The target is a UspA domain-containing protein.

Target sequence: MFQHILIPTDGSELSRKAVAGALDFAKTLGARLTAYTCLEEYPYTPFSEIVVETPQAFKERVEAQAHVVLKDVEDAAVSAGIRCDTDMSCFAVPYMGIIDAAERHGCDVIFMASHGRRGLAGLLLGSETQKVLTHTEIPVIVYR

Starting minibinder: MIRRLFLVVKKPVPPDEVEKKVEEFKELMEEVGRKSGGWVLVSLKHRLTKDGRLIIDFEFERDD

Folding the sequences together gives this model.
């Protein structure tokens, strides 16, 4: 059954709830985690005369933030006695990064958060969650 | 307190195997709920999509 969980995270309160759920599953099942953050792509502007942030400075900043977010998940996993790997990568469309990470790490389930609202058919998923659901053969658990 | 989640099983499930699969996941989710702070599974609904994917909706309750 589920032995290696991919848990995408961006440090938001919603993603932290999904992380907590993934830890509960991992502890119960004896599974391991990979925590993944998709890095924001540099906002190229081919005709800008003003560069607010260089590509290198941008990369260093987003990687530093990703390390903070992933460290929080890793620390929680260690405290729970759960093996946890971390990963980050840059993709223009985050759902491709999520699926790529799950495949590279051999994950057999993906945990995701939902932004479902009352009055929106009760099943409105965030666009990235819907794209993951339609583009992978890996089982997905979605926390509402 | 209420917790809701759903599971999408992407591998097609033959119609005559659906109830067995649902029972397997039900037992798993009951164990996870019990071991993760006393969450009790109070609702389970499932459907099979036209392309054979099984979707199971779970609802848990916990006092406090």
């Amino acid at each position: 059954m589920f032995q290696h969980i991919l848990i995408p995270t961006d440090g938001s309160e919603l993603s932290r709830k999904a992380v907590a759920g993934a830890l509960d599953f991992a502890k119960t099942l004896g599974a391991r985690l990979t925590a993944y953050t998709c890095l924001e792509e540099y906002p190229y502007t081919p005709f800008s005369e003003i560069v607010v942030e260089t590509p290198q400075a941008f990369k260093e900043r987003v990687e530093a933030q990703a390390h903070v977010v992933l460290k929080d998940v890793e620390d929680a996993a260690v405290s729970a006695g759960i093996r946890c790997d971390t990963d980050m990568s840059c993709f223009a469309v985050p759902y491709m990064g999520i699926i790529d990470a799950a495949e590279r790490h051999g994950c057999d389930v993906i945990f995701m958060a939902s932004h479902g609202r009352r009055g929106l058919a009760g099943l409105l998923l965030g666009s990235e969650t819907q794209k993951v659901l339609t583009h992978t053969e890996i089982p997905v658990i979605v926390y509402r | 307190m209420i917790r809701r989640l759903f599971l999408v099983v992407k591998k097609p499930v033959p119609p005559d195997e659906v109830e067995k699969k649902v029972e397997e996941f039900k037992e798993l989710m009951e164990e996870v709920g019990r071991k993760s702070g006393g969450w009790v599974l109070v609702s389970l609904k499932h459907r099979l999509t036209k392309d054979g994917r099984l979707i199971i909706d779970f609802e848990f309750e916990r006092d406090d």

Every structure and every effect on binding described here comes from computation, not experiment.

## Step 1: S36P

With S36P, computed binding went down sharply from the starting design, which served as the first reference. S36, in the binder's first helix, had rested against target D24, whereas the proline variant could not be placed reliably on the target. Proline lacks a backbone NH and may have disrupted the helix.

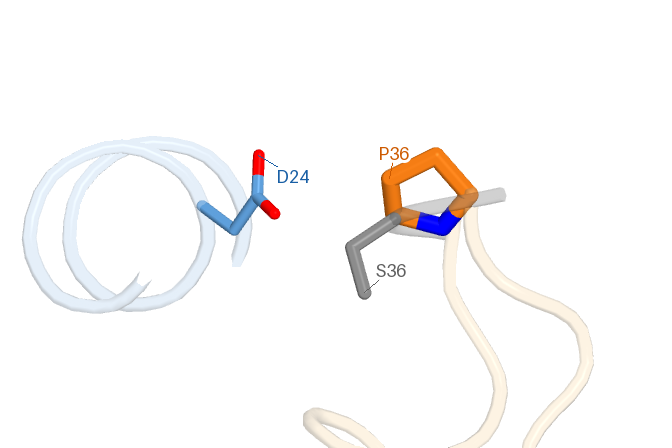
S36P beside target D24, with the old side chain in gray, the new one in orange and target residues in blue. In every panel, a dashed line is a polar contact in that particular model; the text follows the consensus of the predictions, so the two can differ.

## Step 2: F6L

F6L left predicted binding about the same and was not kept. On the binder's first strand, F6 had packed against target L125, L133, V142 and R144. Leucine gave up that packing but preserved the backbone hydrogen bond to V142, while binder L5 reached target F25. The intact strand pairing and the added contact may have compensated for the missing ring.

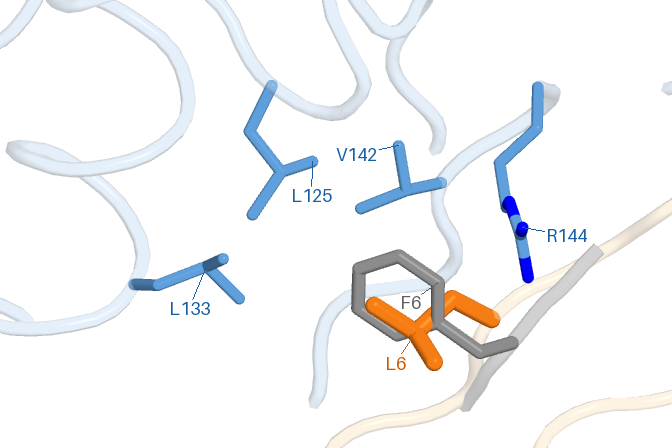
F6L with target L125, L133, V142 and R144.

## Step 3: K10P

K10P brought a large predicted gain and became the reference. The lysine, in a binder loop, had hydrogen-bonded to the backbone of target L133 and touched T136 and E137. Proline lost that bond but extended the packing to I138 and P139. Binder R53 now bonded to the L133 backbone, and binder M29 met target I141. The rigid ring probably both fitted the target's loop and steadied its own.

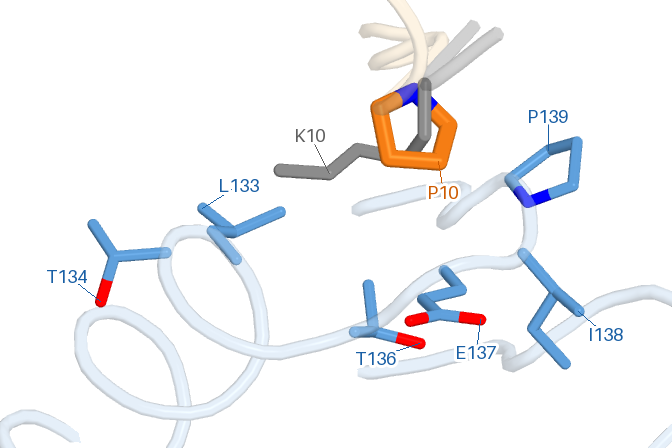
K10P with target L133, T134 and the loop from T136 to P139.

## Step 4: L5F

L5F came out far behind the new reference in the prediction. Leucine on the first strand had lain against target I141 and Y143, and phenylalanine kept both while adding target F111. However, binder L7 and M29 each lost contact with I141, suggesting that the larger ring made room at its neighbors' expense.

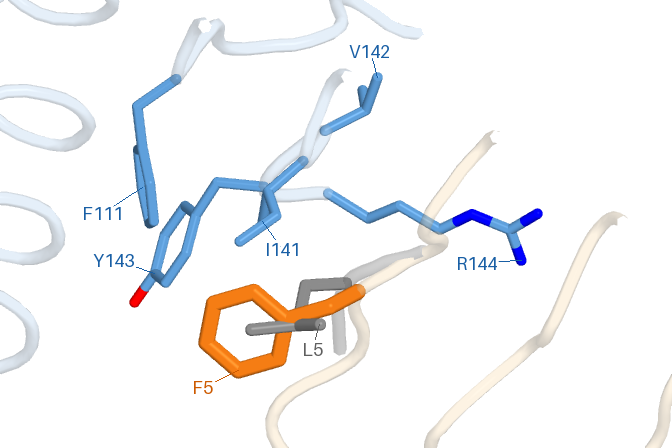
L5F among target F111, I141, V142, Y143 and R144.

## Step 5: F25L

Binder mutation F25L was computed to be roughly neutral, so the reference stood. The ring had reached from the first helix to target M1 and F2, while leucine found no lasting partner. Binder L5 and M29 also slipped off target I141, but binder L7 gained contact with F2, perhaps offsetting the losses.

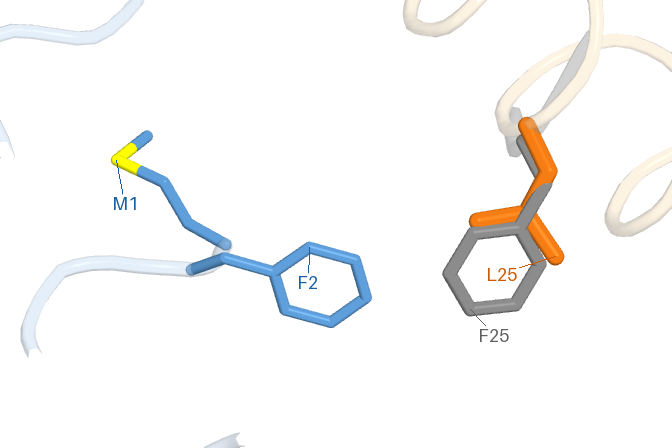
Binder F25L near target M1 and F2.

## Step 6: L7W

Predicted binding was much weaker with L7W, and the mutation was dropped. L7 had packed from the first strand onto target I141. With tryptophan there was no trustworthy model of the complex to inspect, but a plausible reading is that the bulky indole did not fit beside the paired strands.

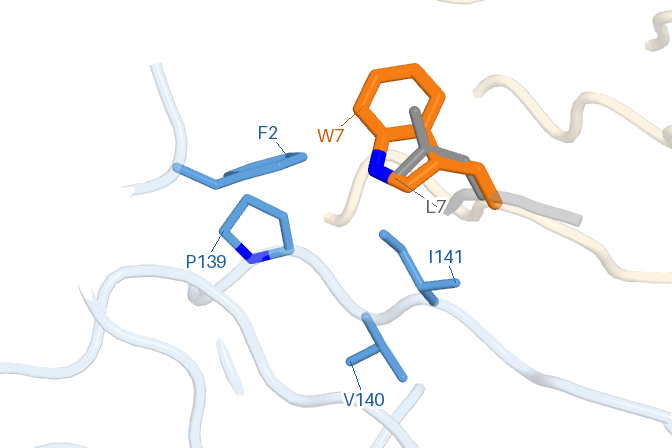
L7W with target F2, P139, V140 and I141.

## Step 7: R53L

R53L came out level with the reference in the prediction and was not adopted. Arginine on the binder's third strand had donated a hydrogen bond to the backbone of target L133. Leucine's side chain cannot do so and made no persistent contact, and binder L5 lost its hold on target I141. The hydrogen bond appeared to contribute little.

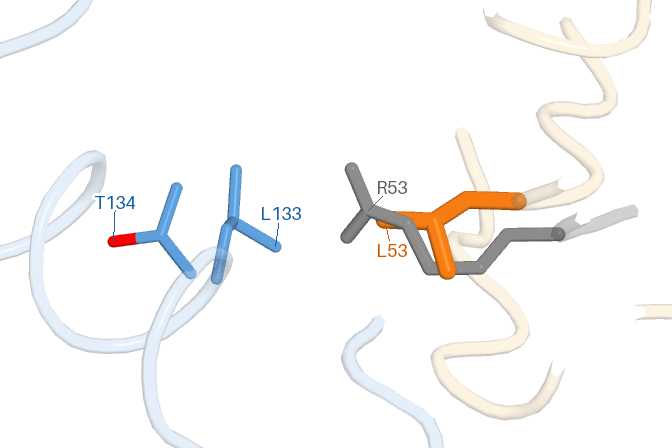
R53L near target L133 and T134.

## Step 8: V32I

V32I was computed to be unfavorable, so valine stayed. Both side chains packed from the binder's first helix against F25, T28 and L29 of a target helix, but with isoleucine, binder L28 no longer touched L29. One extra carbon may have been enough to disturb the fit between the helices.

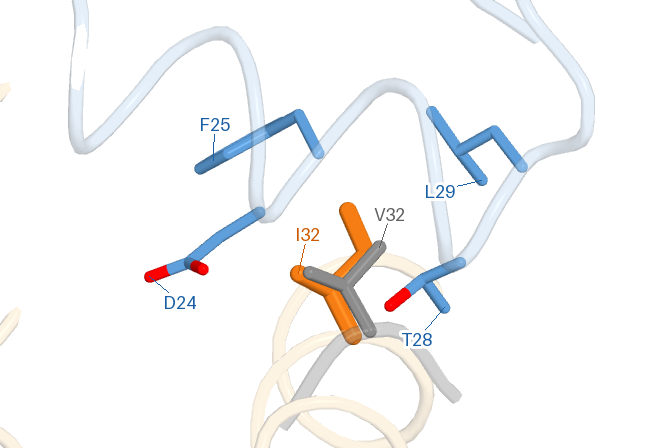
V32I facing target D24, F25, T28 and L29.

## Step 9: M29F

Computed binding went up with M29F, which joined K10P in the reference. Methionine in the first helix had contacted target F25 and I141, and phenylalanine held both while reaching target F2. Binder V32 also gained target D24, although binder L5 lost I141. The ring likely filled this hydrophobic patch more completely than the flexible methionine had.

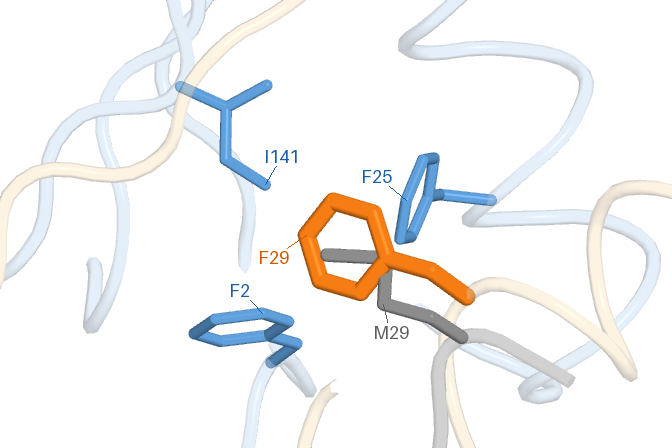
M29F with target F2, F25 and I141.

## Step 10: F29Y

F29Y caused a large predicted loss against the K10P+M29F reference. Tyrosine still touched target F25 and I141, but no longer F2. Its only addition is a hydroxyl, which was probably costly to bury among nonpolar side chains and may have shifted the ring. Phenylalanine was retained.

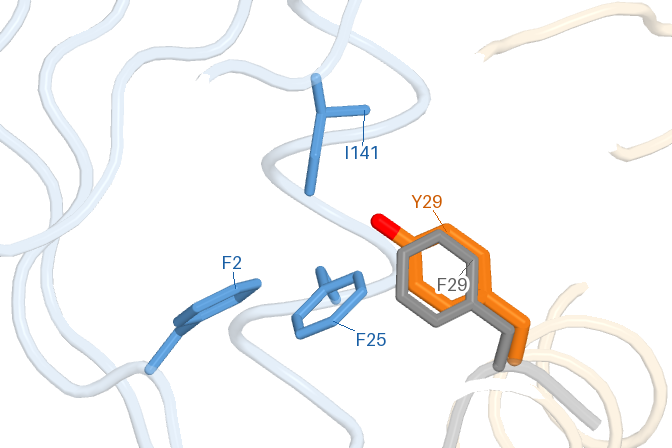
F29Y with target F2, F25 and I141.

## Step 11: L7Y

L7Y came out behind in the prediction and was discarded. In the reference, L7 only grazed target F2, P139, V140 and I141. Tyrosine packed more fully against F2, P139 and I141, but binder F25 lost its contact with F2. Together with L7W, this suggested that position 7 had little room for a large aromatic ring.

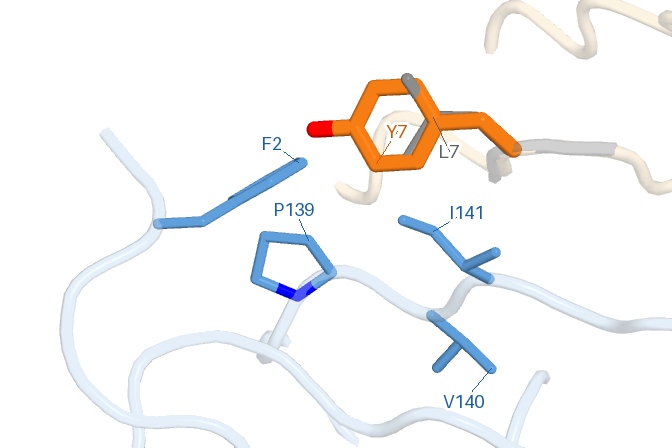
L7Y beside target F2, P139, V140 and I141.

## Step 12: R47K

R47K made no appreciable difference to computed binding, and arginine remained. Neither residue at this second-strand position made sustained contact with the target. A swap that preserved the positive charge there presumably gave the interface little to respond to.

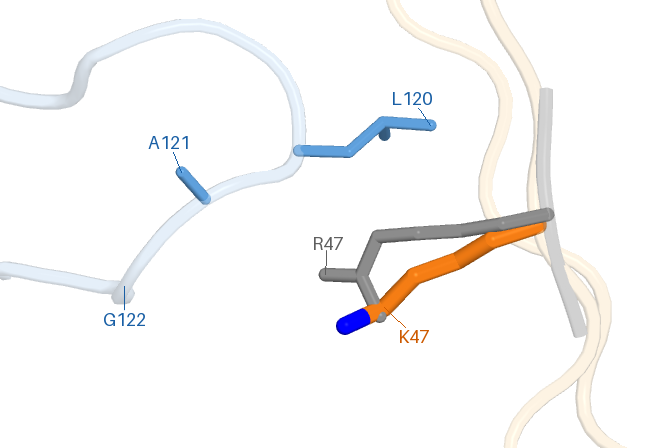
R47K with target L120, A121 and G122.

## Step 13: L28E

With L28E, predicted binding was weaker, and the reference was unchanged. Leucine in the first helix had packed against target F2 and L29. Glutamate kept L29 but exchanged F2 for M1, and binder F6 lost contact with target L133. A carboxylate is expensive to remove from water, which may explain its poor match to these nonpolar partners.

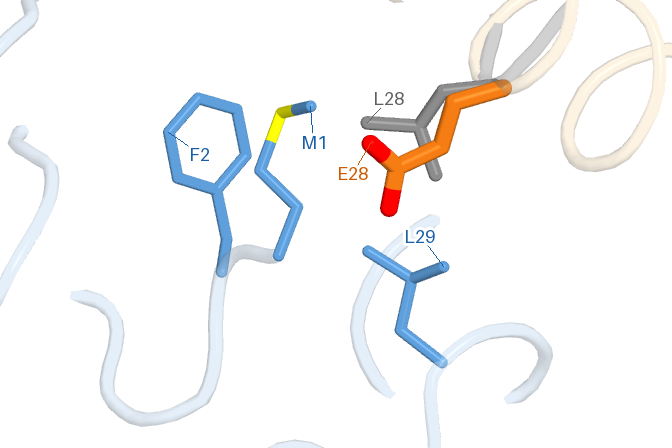
L28E near target M1, F2 and L29.

## Step 14: R53Q

R53Q produced neither a predicted gain nor a loss and was set aside. Glutamine can donate hydrogen bonds, but this shorter side chain did not reproduce arginine's bond to the backbone of target L133 or settle on another partner. As with R53L, the bond seemed dispensable.

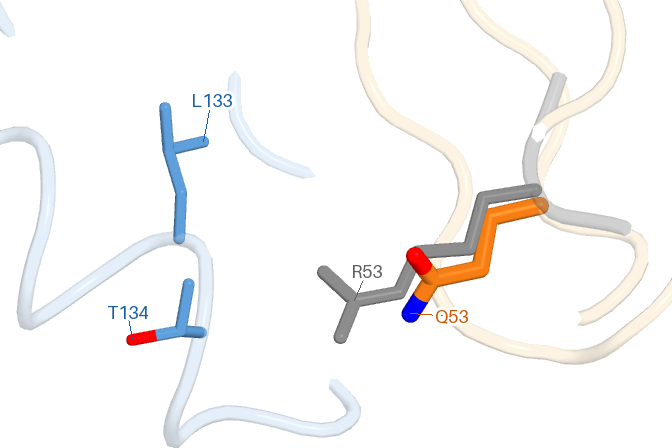
R53Q near target L133 and T134.

## Step 15: S36N

Computed binding held about steady with S36N, so serine stayed. Asparagine kept serine's packing against target D24 and added hydrogen bonds to the D24 backbone and to target T28. Meanwhile, binder F29, V32 and K35 lost their respective contacts with target F2, L29 and T28. The new polar bonds may simply have balanced the lost packing along the helix.

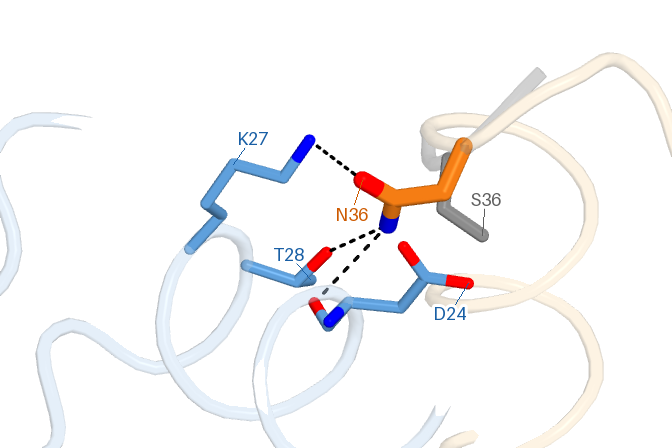
S36N with target D24, K27 and T28.

## Step 16: R53W

R53W was computed to be about neutral and was not carried forward. Tryptophan replaced the hydrogen bond with packing against target L133 and T134, and binder K11 reached target E137. In exchange, binder F6 lost L133 and binder P10 lost target P139. The large ring apparently redistributed contacts without improving the overall fit.

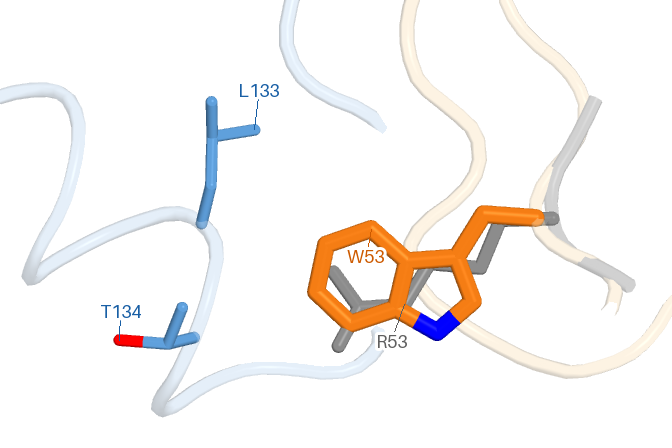
R53W beside target L133 and T134.

## Step 17: D57A

D57A left predicted binding essentially unchanged, and the reference stood. Aspartate on the third strand had formed a salt bridge with target R144, whereas alanine merely brushed target A121. Salt bridges often gain little over the solvation of their separate charges, which could explain why this one was not missed.

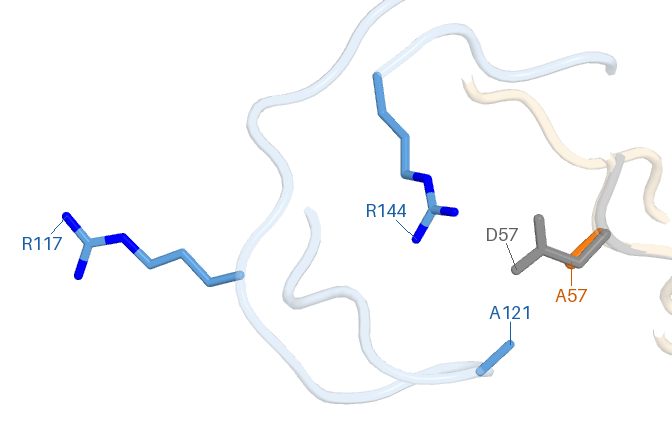
D57A with target R117, A121 and R144.

## What the predictions favor

The best design was K10P+M29F, which came out far ahead of the starting minibinder in the prediction and had a confidently modeled interface.

Final sequence: MIRRLFLVVPKPVPPDEVEKKVEEFKELFEEVGRKSGGWVLVSLKHRLTKDGRLIIDFEFERDD

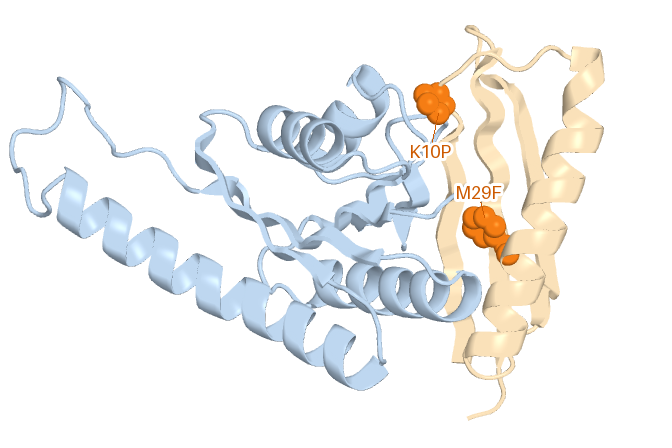
The final complex, with the target in pale blue, the binder in pale orange and the mutated side chains P10 and F29 as orange spheres.

The predictions favor a binder that pairs a strand with the target and lays a hydrophobic helix face beside it. The backbones of binder R4, F6 and V8 bonded to target R144, V142 and V140, while binder L28, F29 and V32 covered the patch formed by target F2, F25, L29 and I141. The preferred side chains were proline at binder position 10, against the target's E137 to P139 loop, phenylalanine at 29, leucine at 5, 7 and 28, and valine at 32.

The predictions argue against aromatic rings at binder positions 5 and 7, a negative charge at 28, a ring hydroxyl at 29, extra bulk at 32 and proline at 36. Positions 6 and 25 tolerated leucine, 36 accepted asparagine, and the substitutions at 47, 53 and 57 changed little. In these models, the target rewarded well-fitted nonpolar packing more than side-chain hydrogen bonds or the salt bridge to its R144.